Side-chain replacements in a minibinder against a YHS domain-containing protein

The target is a YHS domain-containing protein from Thermoprotei, and the sequence used here may be a single domain of it.

Target sequence: MAKIVARGSLICPVCKCSLQRLILLGSGKLLKISEVSRKVPLTIYNGLKYYFCCEDCRERFLKNPEYYINESKNVVVCPVCFAERDRGNAIKIEYQSLEVYTCGCPHCEEAFLNDPASFLETIEE

Starting minibinder, 72 residues: NLLARHSRYWRKNYPPETVARLERVIRRVMAEHRRRTGDDNPSKKEAYAAIRREGPDDHELESAFIAALAQH

Co-folded model of the target and the binder:
Amino acid sequence: MAKIVARGSLICPVCKCSLQRLILLGSGKLLKISEVSRKVPLTIYNGLKYYFCCEDCRERFLKNPEYYINESKNVVVCPVCFAERDRGNAIKIEYQSLEVYTCGCPHCEEAFLNDPASFLETIEE
Amino acid sequence: NLLARHSRYWRKNYPPETVARLERVIRRVMAEHRRRTGDDNPSKKEAYAAIRREGPDDHELESAFIAALAQH
Repeated sequence: MAKIVARGSLICPVCKCSLQRLILLGSGKLLKISEVSRKVPLTIYNGLKYYFCCEDCRERFLKNPEYYINESKNVVVCPVCFAERDRGNAIKIEYQSLEVYTCGCPHCEEAFLNDPASFLETIEE
Repeated sequence: NLLARHSRYWRKNYPPETVARLERVIRRVMAEHRRRTGDDNPSKKEAYAAIRREGPDDHELESAFIAALAQH
């Protein structure tokens, strides 16, 4: 079943960083979420997949999953510049049934509104 | 090089003072890299670290750098 998500939205719940952003900064390549999810550690907890920047973060999560889920639940990522923000400090845009959060800079909001599809990815569940 | 690759994008999309600051930081990291290694092609990670040192709380500077790398 296909699902539409904002690019950058796959985060490590321990470090609260976008995994696409981390790989972009490390390699210079913007990988799709589907590609990143195959390259990083993961675990399944209460029927949901969680992904991590490294094995150490996965191990920390497993020792206290509910803590990290709660601590990261309000983290959102701008699909234009990949800024990680607390939800209360981001600009929410409703696009079709999806909530997208931009970092609040005029360029990022304008860029998304001018071409929303270019900042969205289709993933398989 | 990072400057040649991204300056047009920054000048089109960001205020002149932000662009000037970005370009200054990038030139500085290129010069530092050349002193250590003999070439002026720092990694993107190295340049990002320099951006963060210039303005650790400057979200527009950080966002402008990352947006250029991610080019929509």

The site on the target draws on helices (R21, L24, L25, H107, C108), strands (F82, R85) and loops (R7, G28, L30, V80, C81, C103, C105). It mixes nonpolar side chains with arginines and a histidine that can make polar interactions. All structures and binding outcomes here are computed predictions, and none is measured.

In the starting design, binder residues Y9 and N13 in helix 1, with Y14 in the following loop, gather around target H107. Binder helix 3 meets the target through K44 and Y48, and helix 4 through H59, E62, S63, I66, A67 and L69. Each design below makes a replacement in the incumbent, meaning the best design so far, and is judged against it.

Design 1. What H59D does to predicted binding, relative to the incumbent, is essentially nothing. Binder H59, in helix 4, rests against target R85, and the aspartate turns that contact into a salt bridge. Pairing opposite charges looks attractive, but both groups must give up some of their surrounding water, which may cancel the gain. The starting design remains the incumbent.

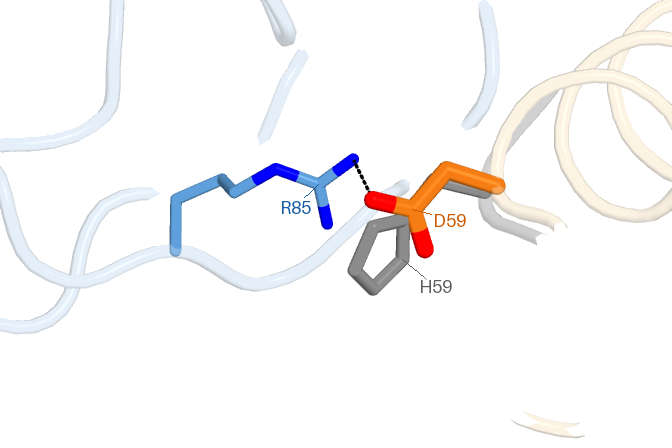
H59D is shown with the old side chain in gray, the new one in orange and target R85 in blue. In every panel, a dashed line is a polar contact in that particular model; a bond that most other predictions lack is treated as absent in the text.

Design 2. L69W is expected to weaken binding. Binder L69, in helix 4, lies against target L24, a natural match of aliphatic side chains. With tryptophan there, the binder can no longer be placed reliably on the target. The large, rigid ring may not fit where leucine does, though there are no trustworthy new contacts to confirm this. L69 stays.

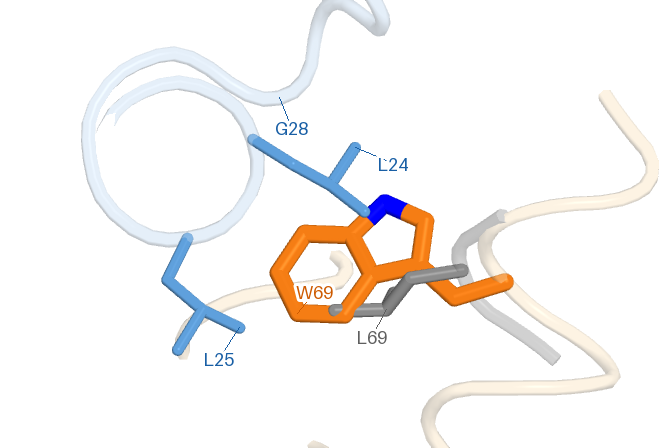
Binder L69W is shown with target L24, L25 and G28.

Design 3. What is modeled in this case is F65M, and it appears to impair binding to the target. Binder F65 sits in helix 4 and has no consistent contact with the target, yet the methionine variant has no dependable bound arrangement. Direct contacts do not explain the loss. One possibility is that the aromatic ring supports the binder's own fold, and so helps position its neighbors E62 and I66. The replacement is dropped.

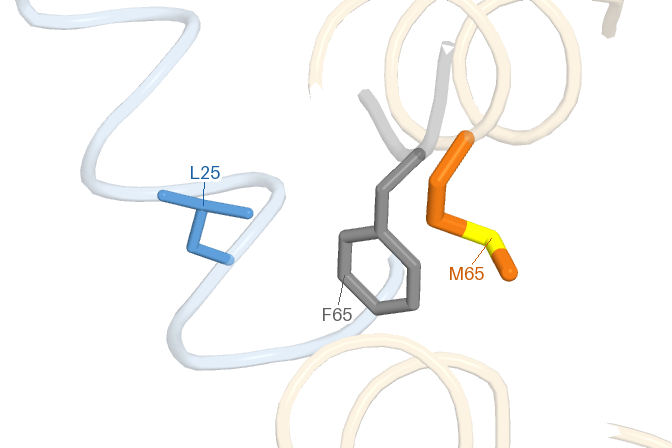
Binder F65M is shown with target L25.

Design 4. Relative to the incumbent, the K45F variant reduces predicted binding. Binder K45, in helix 3, only grazes target L25. A nonpolar replacement might seem suited to a neighboring leucine, but with phenylalanine the binder's placement becomes uncertain. The bulk or flat shape of the ring may be awkward here. The incumbent is unchanged.

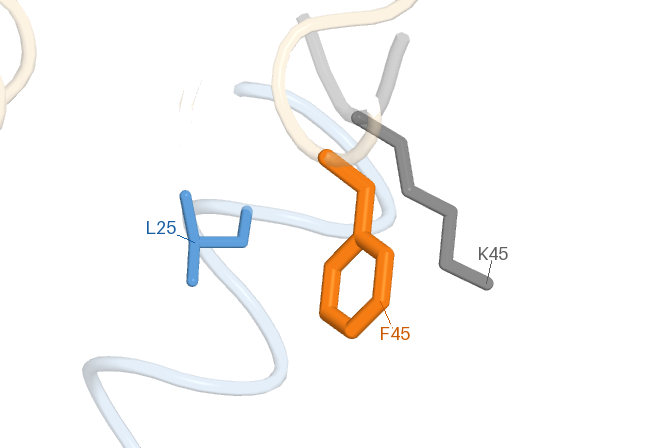
Binder K45F is shown with target L25.

Design 5. K44P is expected to improve binding. In helix 3, binder K44 lies against target G28, whereas the proline settles against target L25. Next door, binder K45 gains a hydrogen bond from its backbone to the backbone of target L25. Proline restricts the main chain and is often well tolerated at the start of a helix, so it plausibly holds this segment in a useful position while offering the leucine a compact nonpolar surface. K44P is carried forward in the new incumbent.

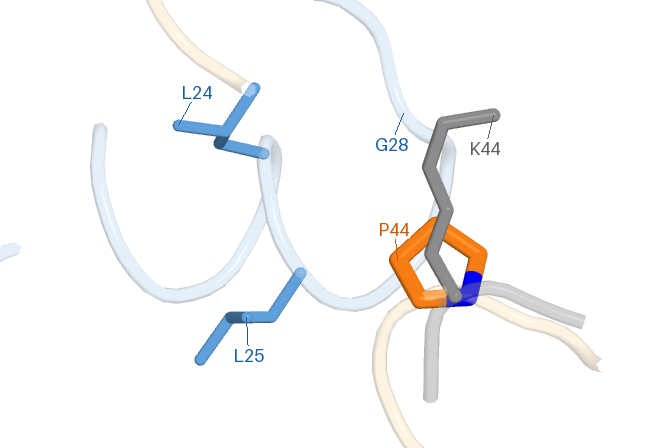
Binder K44P is shown with target L24, L25 and G28.

Design 6. Here the modeled replacement is K45L, and it appears to leave binding to the target unaffected. The backbone hydrogen bond to target L25 survives, as it can when only a side chain changes, and the new leucine also nestles against L25. The added nonpolar contact brings no clear advantage in this setting, so the incumbent still carries K44P alone.

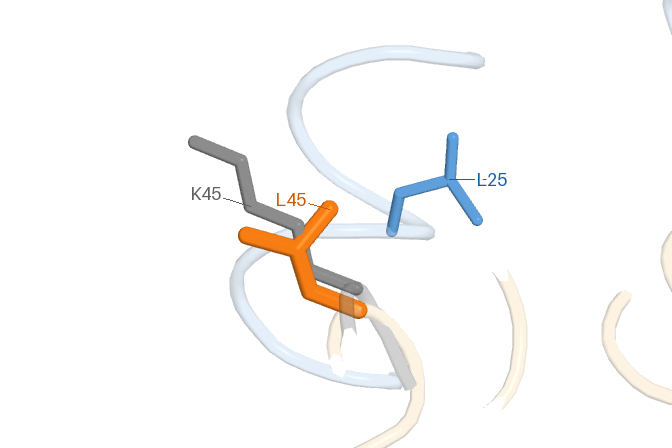
Binder K45L is shown with target L25.

Design 7. What the A70F variant does to predicted binding is reduce it sharply. Binder A70, near the end of helix 4, lightly brushes target R7, L24, L30 and V80. Such a surrounding could be read as a pocket waiting to be filled, but phenylalanine leaves the binder without a reliable position on the target. More likely the space accommodates a methyl group and is too tight for an aromatic ring. A70 stays.

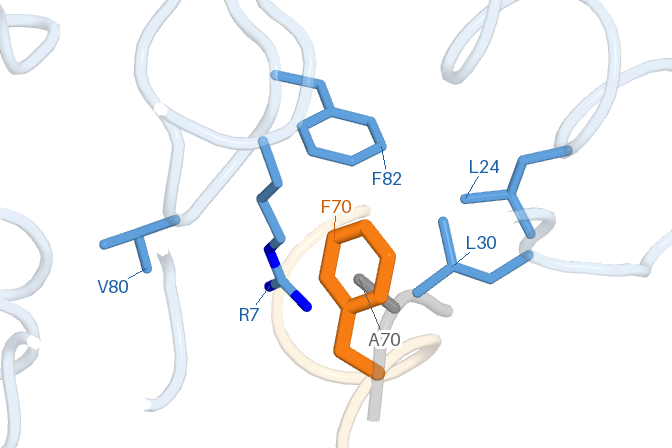
Binder A70F is shown with target R7, L24, L30, V80 and F82.

Design 8. L69M is expected to weaken binding. Methionine keeps the contact that binder L69 makes with target L24, and the backbone of binder A70 gains a hydrogen bond to target R7. These contacts alone do not account for the decline. Branched leucine may fit the surface more closely than flexible methionine, which also has more freedom to lose on binding. The replacement is not kept.

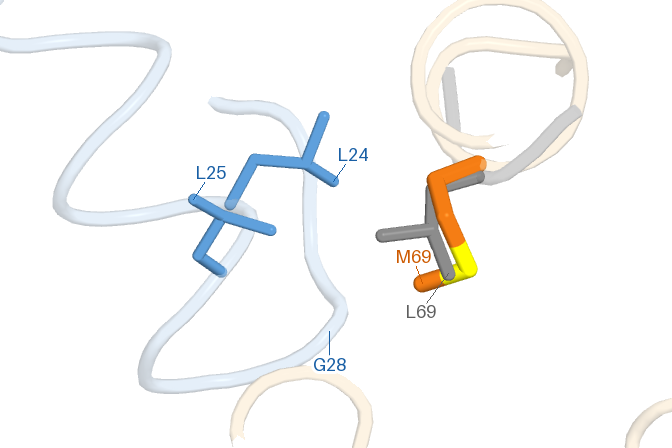
Binder L69M is shown with target L24, L25 and G28.

Design 9. When L69A is modeled, it appears to impair binding. Alanine still reaches target L24, but over in helix 3, binder P44 loses its contact with target L25 and binder K45 loses its backbone hydrogen bond to that residue. Shortening a side chain in helix 4 may therefore shift how the whole binder sits. Since tryptophan and methionine also fare worse, position 69 seems to depend on leucine's particular size and shape, and L69 is retained.

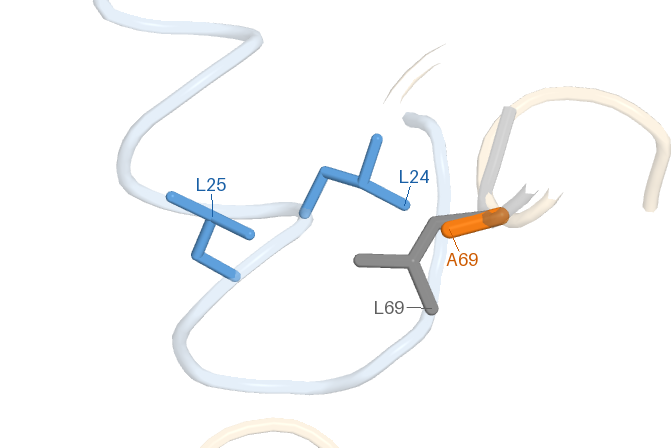
Binder L69A is shown with target L24 and L25.

Design 10. The Y48L variant does essentially nothing to predicted binding relative to the incumbent. Binder Y48, in helix 3, hydrogen bonds to target R21 and leans on target L25, and leucine keeps only the latter contact. Binder K45 trades its backbone hydrogen bond with L25 for a packing contact, binder I66 loses touch with L25, and binder R52 comes close to the similarly charged target R21. Several of these changes look unfavorable, so the even outcome is not readily explained, though it suggests the tyrosine's hydrogen bond is dispensable. The incumbent keeps Y48.

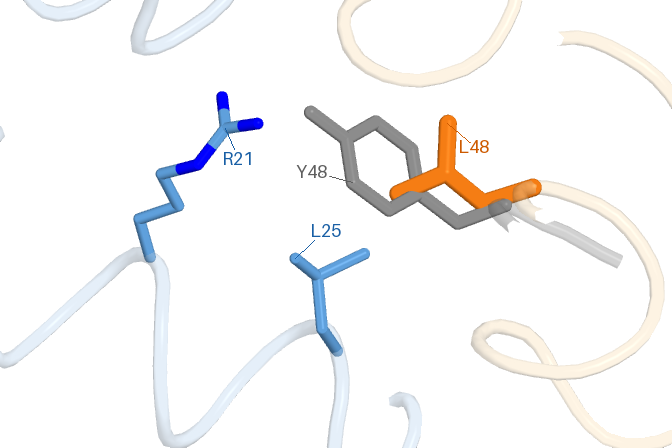
Binder Y48L is shown with target R21 and L25.

Design 11. H72Q is expected to improve binding. Position 72 is the binder's C-terminal residue, just beyond helix 4, and neither histidine nor glutamine holds a lasting contact with the target. The contacts thus offer no explanation, and an effect on the end of the helix is only a guess. The replacement is carried forward, making K44P/H72Q the incumbent.

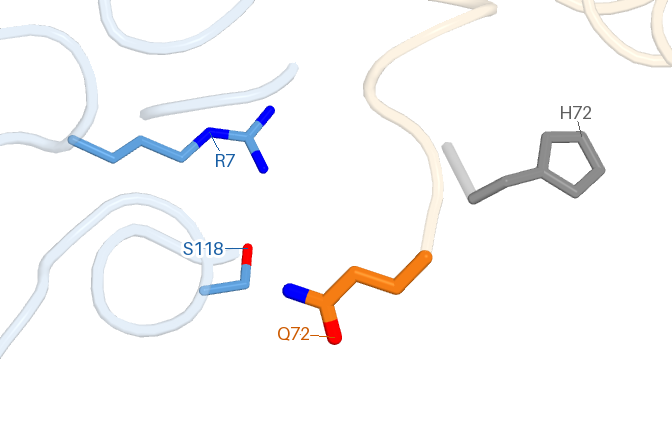
Binder H72Q is shown with target R7 and S118.

Design 12. What is modeled in this case is Y9T, and it appears to impair binding severely. Binder Y9, in helix 1, hydrogen bonds to target H107, while threonine makes no persistent contact with the target. Both residues carry a hydroxyl group, but tyrosine holds it much farther from the backbone. The likely problem is lost reach, perhaps compounded by threonine's poorer suitability for a helix. Y9 stays.

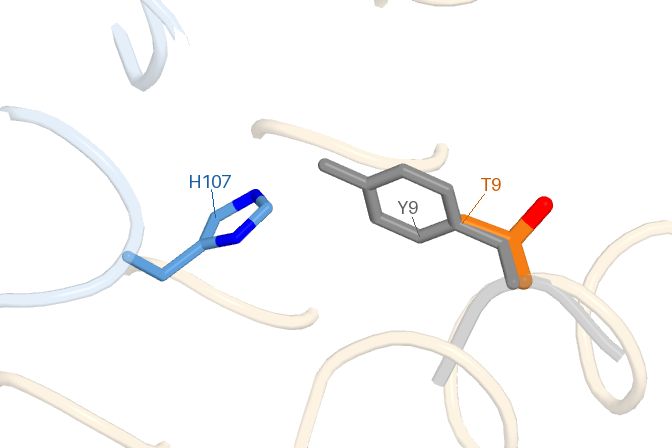
Binder Y9T is shown with target H107.

Design 13. Compared with the incumbent, H59Q makes essentially no difference to predicted binding. Binder H59 now only skims target R85, whereas glutamine lies against it and forms a hydrogen bond. Binder Y9 also gains packing against target H107. As with aspartate earlier, a better-looking interaction with R85 brings no clear benefit, which suggests that this part of the interface contributes little. H59 is retained.

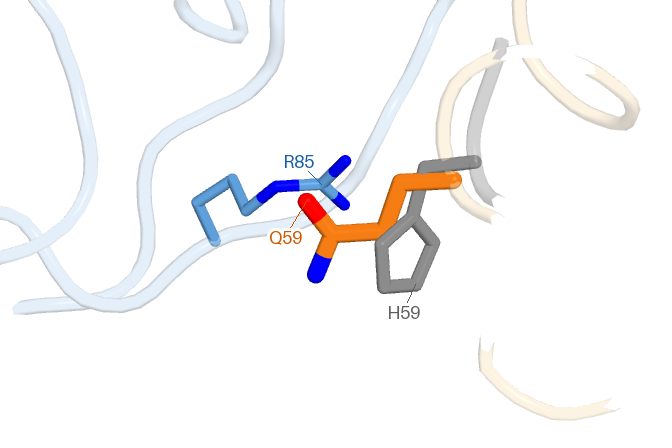
Binder H59Q is shown with target R85.

Design 14. K45L, now made on the K44P/H72Q incumbent, is expected to improve binding. Binder position 45 keeps its backbone hydrogen bond to target L25, and binder Y9 gains packing against target H107. That same gain accompanies H59Q without benefit, so the contacts do not settle the cause. Leucine favors helices and may suit the neighborhood of L25 without the bulk of phenylalanine. Because K45L is neutral in design 6, however, its value seems to depend on the rest of the sequence. The incumbent becomes K44P/K45L/H72Q.

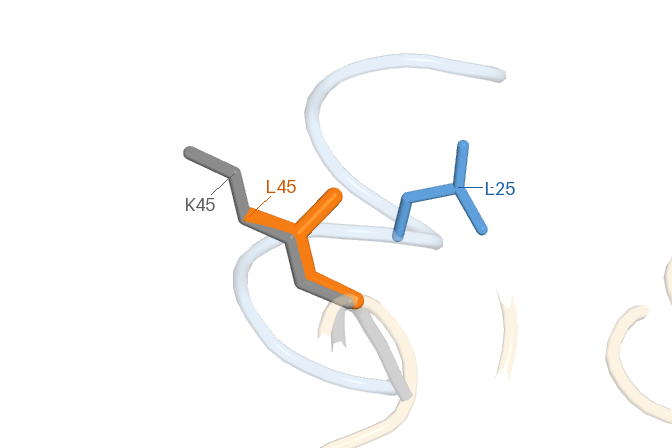
Binder K45L is shown with target L25.

Design 15. The replacement modeled here is N13Q, and it appears to impair binding greatly. Binder N13, in helix 1, sits against target H107, and glutamine keeps that contact while adding a hydrogen bond. Nothing in those contacts accounts for so large a loss. Glutamine carries the same amide on a chain one carbon longer, which may strain the arrangement of binder Y9, N13 and Y14 around the histidine. N13 stays.

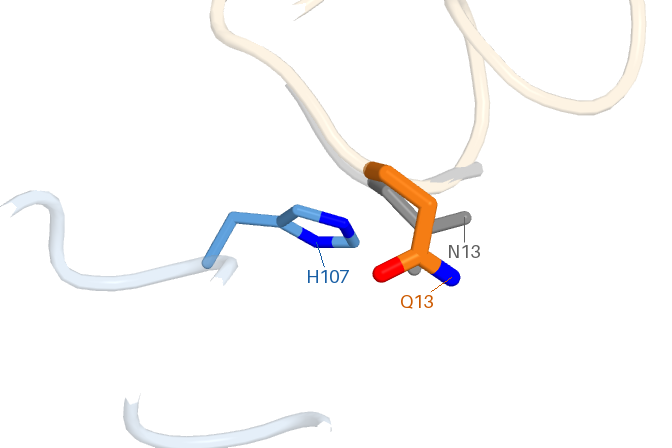
Binder N13Q is shown with target H107.

Design 16. What E60F does to predicted binding, relative to the incumbent, is reduce it. Binder E60, early in helix 4, makes only glancing contact with target C105. Phenylalanine presses against that cysteine, and binder H59 comes to rest on target R85. The added contacts do not explain the decline, but they may fail to repay the cost of putting a large nonpolar ring in place of a well-hydrated charge. The replacement is dropped.

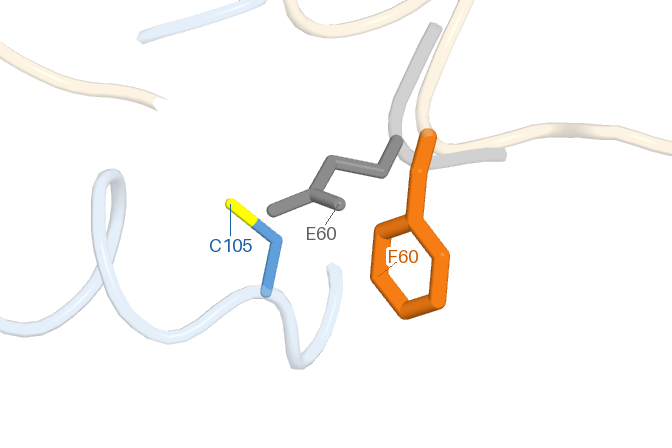
Binder E60F is shown with target C105.

The best design overall is design 14, K44P/K45L/H72Q. It is predicted to bind far better than the starting design, and its interface is modeled with confidence.

Final sequence: NLLARHSRYWRKNYPPETVARLERVIRRVMAEHRRRTGDDNPSPLEAYAAIRREGPDDHELESAFIAALAQQ

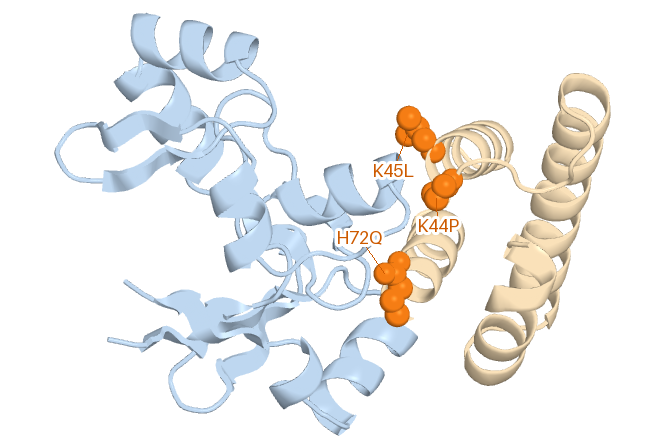
The whole final complex is shown with the target in pale blue, the binder in pale orange and the side chains of K44P/K45L/H72Q as orange spheres.

The predictions favor a binder that holds target H107 with precisely sized side chains while covering the nonpolar surface around target L24, L25, V80, C81 and F82. At H107, that means a long, hydrogen-bonding tyrosine at binder position 9 and a short asparagine at 13, with Y14 alongside. At target L25, it means proline at binder position 44 and, with glutamine at 72, leucine at 45, whose backbone bonds to the target's. Position 48 accepts either tyrosine or leucine against the same residue.

In helix 4, the predictions favor leucine at 69 against target L24, a small residue at 70, and phenylalanine at 65 despite its lack of steady target contact. Binder S63, I66 and A67 cover the patch around target C81, and binder E62 forms a salt bridge with target R21, although these positions, like Y14, are untested by replacement. Position 59 is indifferent among histidine, aspartate and glutamine. The changes to avoid are large aromatic rings at binder positions 45, 60, 69 and 70, a shorter side chain at 9 or 69, methionine at 65 or 69, and a longer amide at 13. On this target, an added hydrogen bond or salt bridge is not by itself a sign of better predicted binding.